# Substitutions in a minibinder against a Chloroflexota alpha/beta fold hydrolase

The binder covers a surface made of helix, strand and adjoining loops near the C-terminal end of the target sequence. The target is an alpha/beta fold hydrolase from a Chloroflexota bacterium, and the sequence may represent only one domain. All structures and binding effects here come from computation, and none is an experimental measurement.

Target sequence: MAVQFPSFESRTVTVDGINIHYVCGGSGPPLVLVHGLGSSAAVEFYYNLEPLAAHHRVLAIDLPGFGKSDKPVLKYTIDLFVKAVRDLMACEGLERAAVMGVSMGGRVALGLALDSPEMVERLVLACDG

Starting binder: MRREREIRVRGRGRRDRMAAFLKDLLEAVEDPDLKEKLRELIGRVSSSPGDVVVARLILRFRD

Co-folded model of the target and the binder:
């Protein structure tokens, strides 16, 4: 992580008893990145993290069940992922941010915007990541 | 007092994957106005020239 993403550091927050890993780096307008199914923050955004950090305060989540986040045995739903992103933003003091999602992460980002439009400045949806 | 809130949505990706993604969203969304906008966007994406497309949508909320 640190060797590949020198501008980023790993952090963890506990949400509903689940330890959620994320990476954060950069400065500027806040940008939240949400990976697709079967991926992770570092894998999905491998080529994007450092360039984005040059112009944004970047926060990239490992969704529950993926990456370095806890993987409890439970039903993983879009609502669970939306809540995880919302709670992570709250823990980092991000009242409002641009949100970028890849594939299933795009559905999560859209869900956040529909449920909490005040927290989303702009949506970016990628389908061939 | 009610205010209109706009969220600009920009999607980028390969045409076929973008169309499939938007169709999945259409199936999941319940708001009829958003469904109509998604159908229109799917049509534009499907007929766009080039392998990579940019799709744009504006979501409007009143609170």
């Amino acid at each position: 992580m640190a060797v590949q993403f020198p501008s980023f550091e790993s952090r963890t927050v506990t949400v509903d008893g689940i330890n959620i890993h994320y990476v954060c780096g950069g400065s500027g307008p806040p940008l939240v990145l949400v990976h697709g199914l079967g991926s992770s923050a570092a894998v999905e955004f491998y080529y994007n993290l450092e360039p984005l950090a040059a112009h944004h305060r970047v926060l990239a989540i490992d969704l529950p069940g993926f990456g370095k986040s806890d993987k409890p045995v439970l039903k993983y739903t879009i609502d669970l992922f939306v809540k995880a992103v919302r709670d992570l933003m709250a823990c980092e003091g991000l009242e409002r941010a641009a949100v970028m999602g890849v594939s299933m992460g795009g559905r999560v980002a859209l869900g956040l915007a529909l449920d909490s439009p005040e927290m989303v400045e702009r949506l970016v949806l990628a389908c061939d990541g | 007092m009610r205010r209109e809130r706009e969220i600009r949505v920009r999607g980028r990706g390969r045409r076929d994957r973008m169309a499939a993604f938007l169709k999945d969203l259409l199936e999941a969304v319940e708001d009829p106005d958003l469904k109509e906008k998604l159908r229109e966007l799917i049509g534009r994406v499907s007929s766009s020239p080039g392998d990579v497309v940019v799709a744009r949508l504006i979501l409007r909320f009143r609170d």

The starting design is a 63-residue minibinder that the model cannot place reliably on the target. Substitutions always refer to the binder, and each trial is built on and compared with the best design so far.

## Trial 1: R5->Y, R8->P, F61->V

Two arginines in the binder's first strand become tyrosine and proline, while F61 in its second strand shrinks to valine. None of the old residues has a known target partner. The variant underperforms in silico and is dropped. Its position on the target is also uncertain, so contacts offer no explanation.

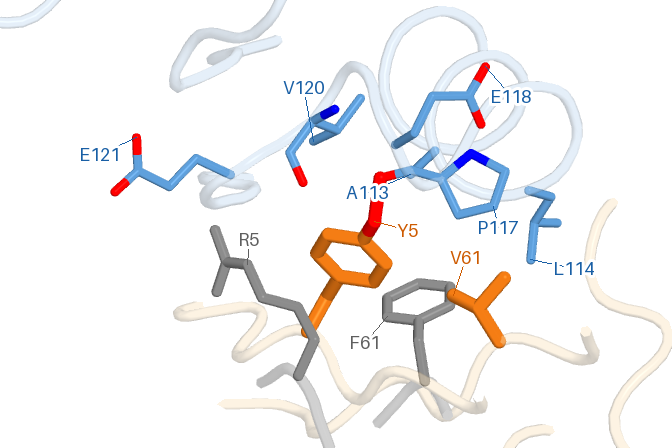
R5->Y and F61->V near target L114, P117 and E118, with the old binder laid onto the new pose and old side chains in gray, new ones in orange and target residues in blue. Here and below, any dashes link polar atoms that lie close in one sampled model; a bond that most other predictions lack is treated as absent in the text.

## Trial 2: R5->V, R14->A

Small nonpolar residues replace R5 and R14, two first-strand arginines with no established contacts. Predicted affinity falls. Removing these two positive charges does not settle the binder on the target, and the starting design stays.

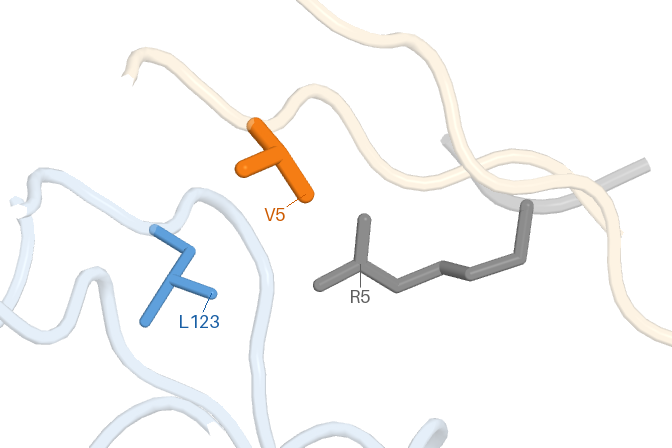
R5->V and target L123, with the old binder laid onto the new pose.

## Trial 3: M18->I, F21->L

M18 and F21, in the binder's first helix, have no dependable contacts and are exchanged for branched aliphatic residues. The pair is predicted to be harmful and is discarded. Isoleucine suits helices less well than methionine and leucine is smaller than phenylalanine, but without a reliable complex neither can be blamed.

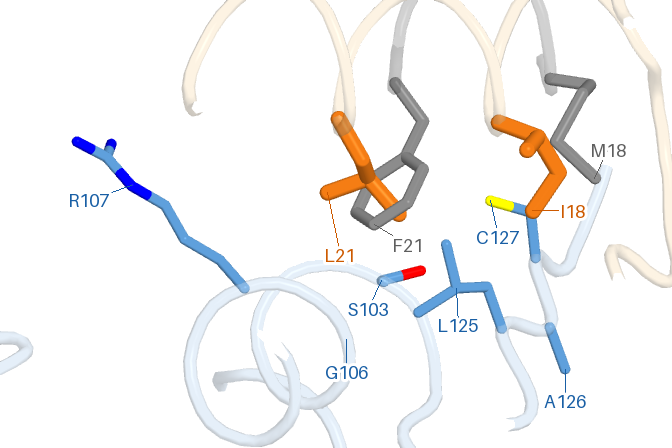
M18->I and F21->L with target S103, G106, R107 and L125 to C127.

## Trial 4: R5->G, R12->K

In the first strand, R5 loses its side chain and R12 becomes another cation. Neither arginine has an assigned partner. The modelled interaction gets weaker, and neither substitution is kept. Glycine may loosen the strand, though the binder's placement is too uncertain to tell.

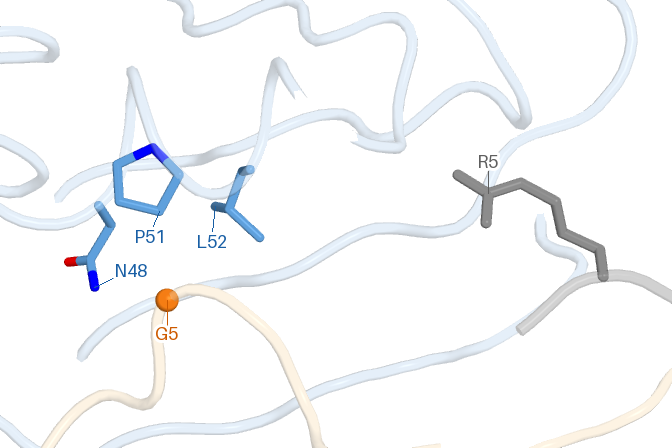
R5->G near target N48, P51 and L52, with the old binder laid onto the new pose.

## Trial 5: R14->L, R17->E

The binder's R14 turns hydrophobic, and R17 in the first helix reverses its charge. What either arginine touches is unknown. This combination underperforms the starting design in silico and is set aside, with no defined interface to show why.

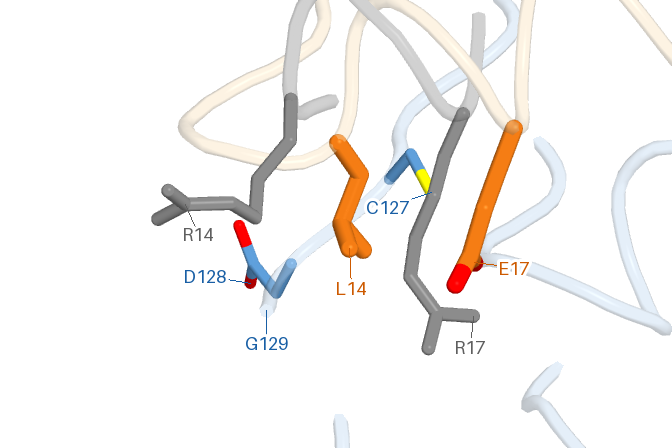
R14->L and R17->E near target C127, D128 and G129, with the old binder laid onto the new pose.

## Trial 6: R17->K, L25->Q

Two first-helix residues without settled contacts change, R17 staying positive and L25 becoming polar. Predicted affinity drops, so both revert. Glutamine may be a poor replacement on the helix's hydrophobic face, but this variant gives no trustworthy contacts to check that against.

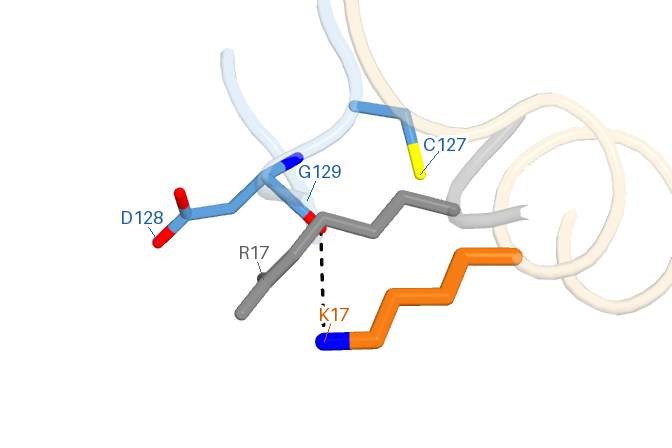
R17->K beside target C127, D128 and G129.

## Trial 7: I7->L, R10->G, R17->D

In the first strand, I7 becomes its isomer and R10 becomes glycine, while helical R17 turns acidic. None has a known place on the target. The set is predicted to be harmful and is rejected. The binding position stays unresolved, although both strand substitutions generally lower the tendency to form a sheet.

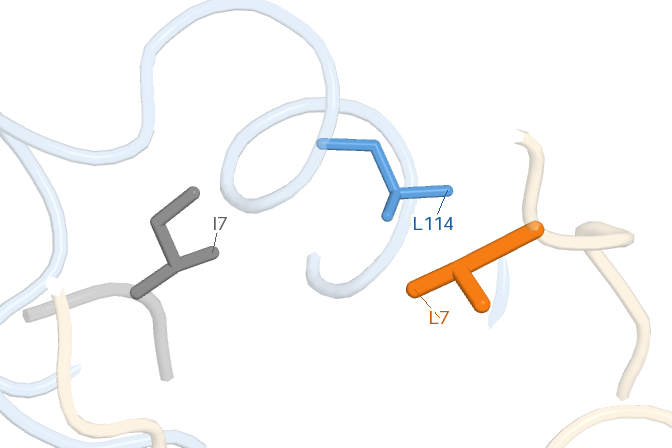
I7->L near target L114, with the old binder laid onto the new pose.

## Trial 8: V9->Q, L34->V

V9 in the first strand becomes polar and L34 in the second helix gets shorter. Neither has an identifiable target contact. The modelled interaction weakens, and the starting design is retained. Lost hydrophobic packing is a possible cause, which the uncertain complex cannot confirm.

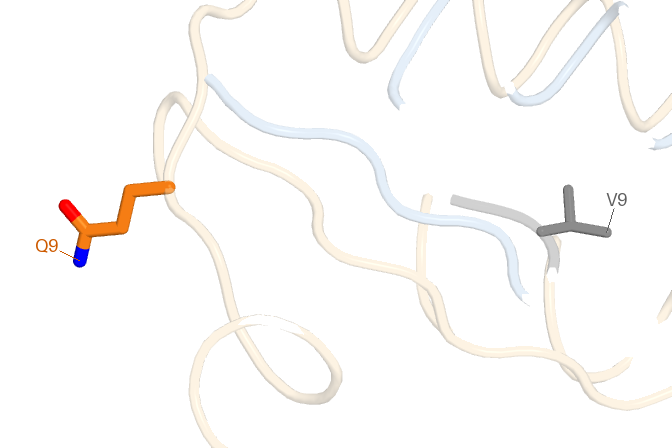
V9->Q, with the old binder laid onto the new pose and no target residue close enough to draw.

## Trial 9: I7->V, R14->H

The binder's I7 loses a methyl group and R14 becomes a mostly neutral histidine. Both start without defined partners. The variant underperforms in silico and is not carried forward. It too lacks a dependable placement, leaving the result unexplained.

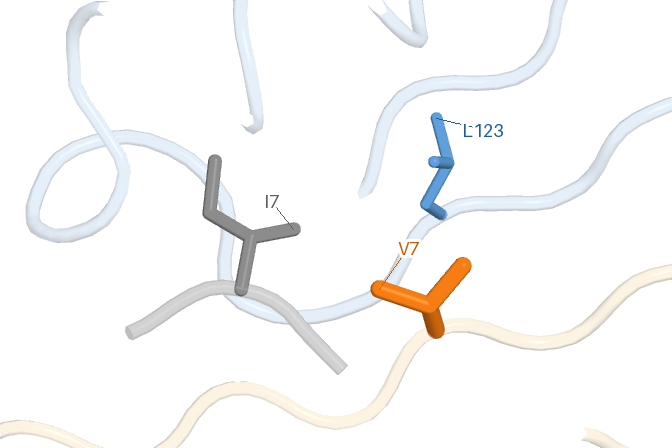
I7->V and target L123, with the old binder laid onto the new pose.

## Trial 10: R8->P, F61->V

Proline replaces R8 in the first strand and valine replaces F61 in the second, where neither old residue has established contacts. The pair outperforms the starting design in silico and becomes the best design so far.

The binder now takes up a defined position. Its P8 rests against target R122 and forms a backbone hydrogen bond with target L123, necessarily through its carbonyl, since proline has no amide hydrogen. Its V61 lies against target P117. Proline may stiffen the strand for pairing, and valine may fit the target helix better than a bulky ring, but their contributions cannot be separated. Trial 1 differs only by also having R5->Y, so that tyrosine is unfavorable in this background.

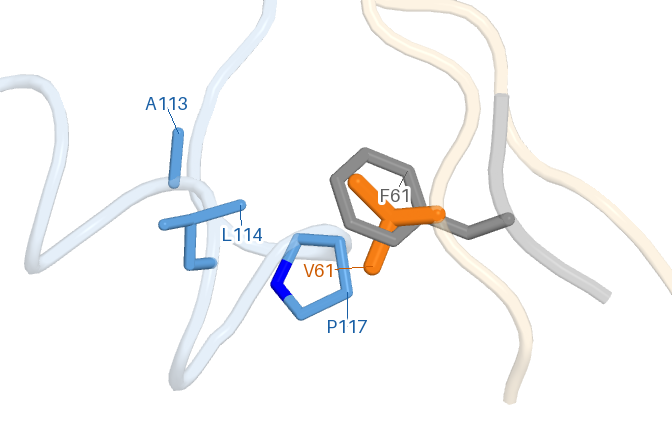
F61->V with target A113, L114 and P117.

## Trial 11: G11->I, D63->N

The binder's G11 only grazes target L125, and its terminal D63 has no lasting contact. They become isoleucine and neutral asparagine. Predicted affinity rises sharply, and both substitutions are kept.

I11 now packs against target L125, while N63 just reaches target P117. The binder's first helix also adjusts: F21 trades target G106 for S103, L25 meets target R107, and R17 leaves target G129. Binder R14 loses a backbone hydrogen bond to target C127. Isoleucine plausibly steadies the strand and covers a hydrophobic spot that glycine leaves open. Removing a negative charge near target E118 could help as well, so the credit belongs to the pair.

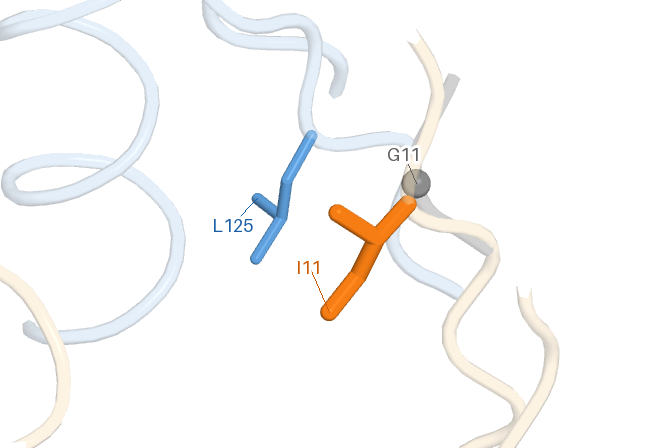
G11->I beside target L125.

## Trial 12: R5->Y, R12->K, L38->F

Binder R5, which becomes tyrosine, lies against target P117, hydrogen-bonds to the backbone of P117 and V120, and forms a salt bridge with E121, but also sits near the target's positive R96. Binder R12, which becomes lysine, makes backbone hydrogen bonds with target L125 and C127 and touches A126. L38 in the second helix, which becomes phenylalanine, has no stable target contact. Together the substitutions are predicted to be helpful, and all three are carried forward.

Y5 sits against target P117 and E118, giving up the polar bonds along with the charge repulsion. K12 preserves the arginine's contacts, and F38 brushes target L110. Binder L25 and L59 also gain contact with L110, and R14 with target D128. Fuller hydrophobic coverage of the target helix may explain the gain. Because the tyrosine is harmful in trial 1, it may depend on the substitutions made since, or simply be outweighed by its companions.

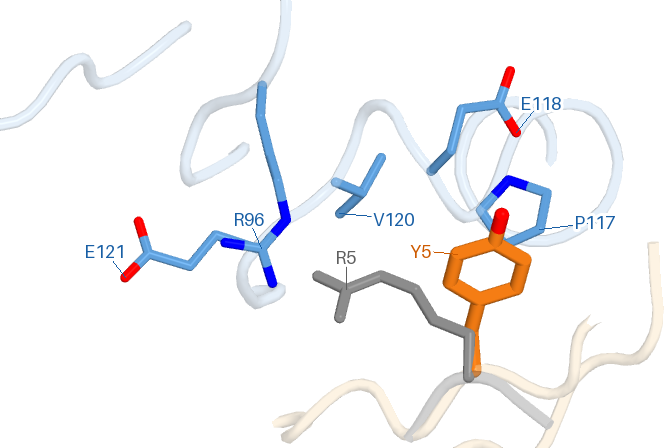
R5->Y among target R96, P117, E118, V120 and E121.

## Trial 13: D16->P, R17->A

In the binder's first helix, D16 has no persistent target contact and R17 only skims target C127. They become proline and alanine. The modelled interaction gets weaker, so neither is kept.

P16 stays off the target, A17 makes faint contacts with target C127, D128 and G129, and binder R14 loses its hold on D128. Proline may shift the start of the helix, or the loss of arginine may reduce attraction to the acidic D128.

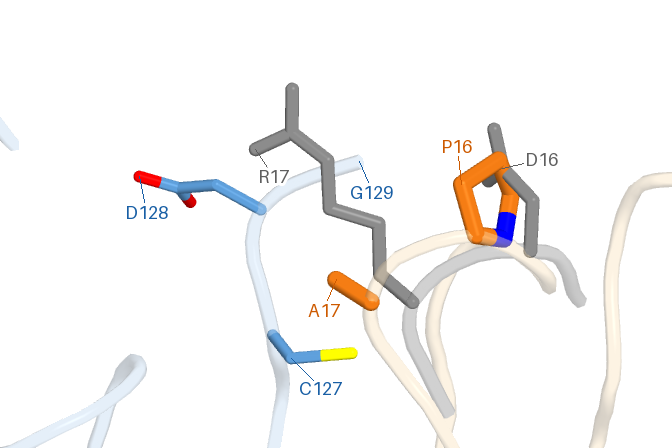
D16->P and R17->A near target C127, D128 and G129.

## Trial 14: I7->V, L59->Y

Binder I7 nestles among target A113, P117, V120 and R122, and L59 in the second strand lies against target L110 and L114. The first shrinks to valine and the second grows to tyrosine. Predicted affinity falls steeply, and the variant is discarded.

V7 reaches only target R122 and L123, while Y59 keeps L114 but exchanges L110 for P117. Binder V61 also loses target L114, and N63 loses P117. Valine probably underfills the space between the target's helix and strand, and tyrosine may displace the binder's second strand. Either or both could be responsible.

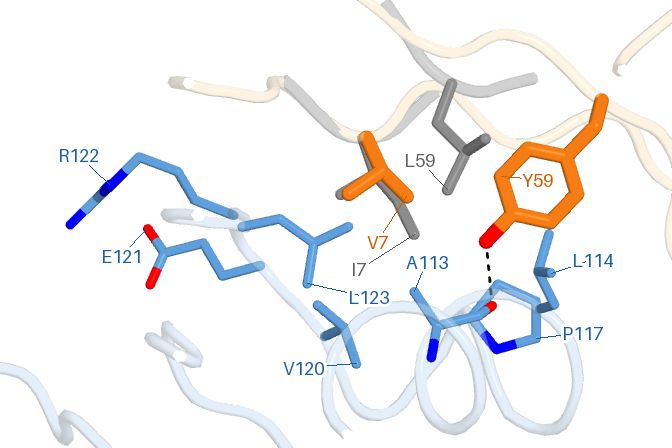
I7->V and L59->Y with target A113, L114, P117, V120, R122 and L123.

## Trial 15: Y5->F, R14->F, L25->V

Binder Y5, against target P117 and E118, loses its hydroxyl. R14, against target D128, turns aromatic, and L25, against target R107 and L110, is shortened. The variant underperforms by a wide margin in silico and is dropped.

The model can no longer place the binder reliably. Phenylalanine cannot complement D128's charge, and valine has less reach and a lower helix propensity than leucine, but no single cause is isolated.

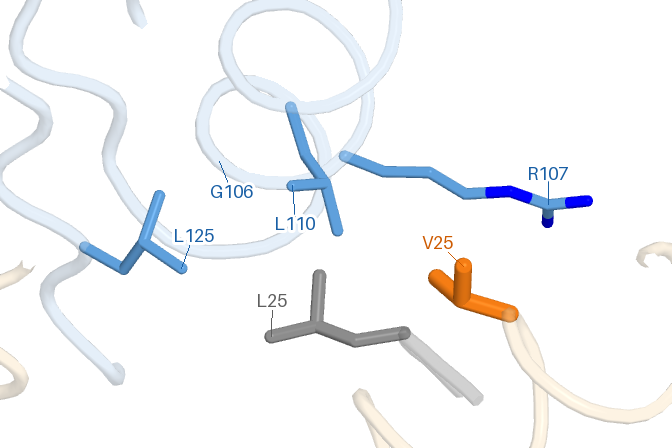
L25->V with target G106, R107, L110 and L125.

## Trial 16: P8->L, M18->F

Binder P8 touches target R122 and hydrogen-bonds to the L123 backbone, while M18 makes only glancing contact with target C127. They become leucine and phenylalanine. The pair is predicted to be very harmful and is not adopted.

Here too the defined binding position disappears. Every well-placed design has proline at position 8, which suggests that its rigidity matters, although a larger residue at 18 could also disturb the helix's packing.

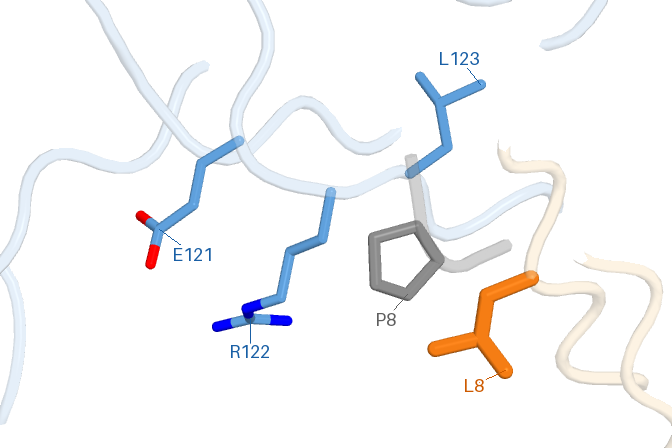
P8->L near target E121, R122 and L123, with the variant laid onto the earlier design's pose.

## The resulting design

The best design overall comes from trial 12 and carries R5->Y, R8->P, G11->I, R12->K, L38->F, F61->V and D63->N. It far outperforms the starting design in silico, and its interface is modelled with confidence.

Final binder: MRREYEIPVRIKGRRDRMAAFLKDLLEAVEDPDLKEKFRELIGRVSSSPGDVVVARLILRVRN

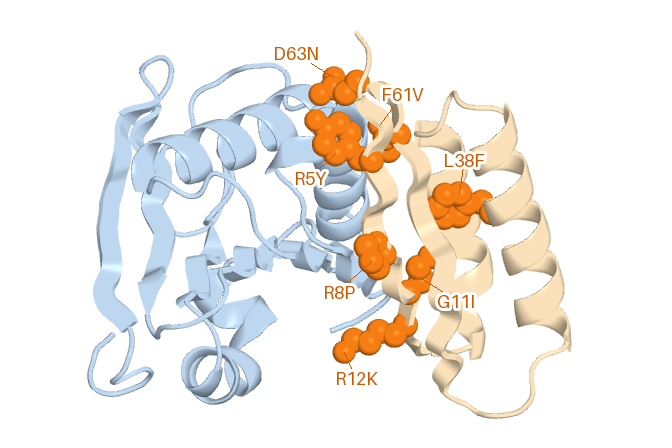
The final complex, with the target in pale blue, the binder in pale orange and side chains that differ from the start as orange spheres.

## What this target wants from a binder

The predictions favor a binder strand that pairs with the target's backbone from L123 to C127, through binder positions 8, 10 and 12. They favor proline at 8 and hydrophobic, beta-branched residues at 7, 9 and 11, with I7 between the target's helix and strand and V9 and I11 over target L125. Arginine and lysine make the same contacts at 12.

Beside this pairing, they favor closely fitted nonpolar side chains. Binder F21 covers target S103 and L125 to C127, while L25, L59 and V61 follow the helical face formed by target R107, L110, L114 and P117. At the edges, binder Y5 and N63 meet target P117 and E118, with N63 hydrogen-bonding to the glutamate, and R14 lies against target D128.

The predictions argue against shrinking I7 or L25, enlarging L59, replacing P8, or removing the arginines near target D128. Each of these changes comes with others in its trial, so the cautions apply most firmly to the combinations tried.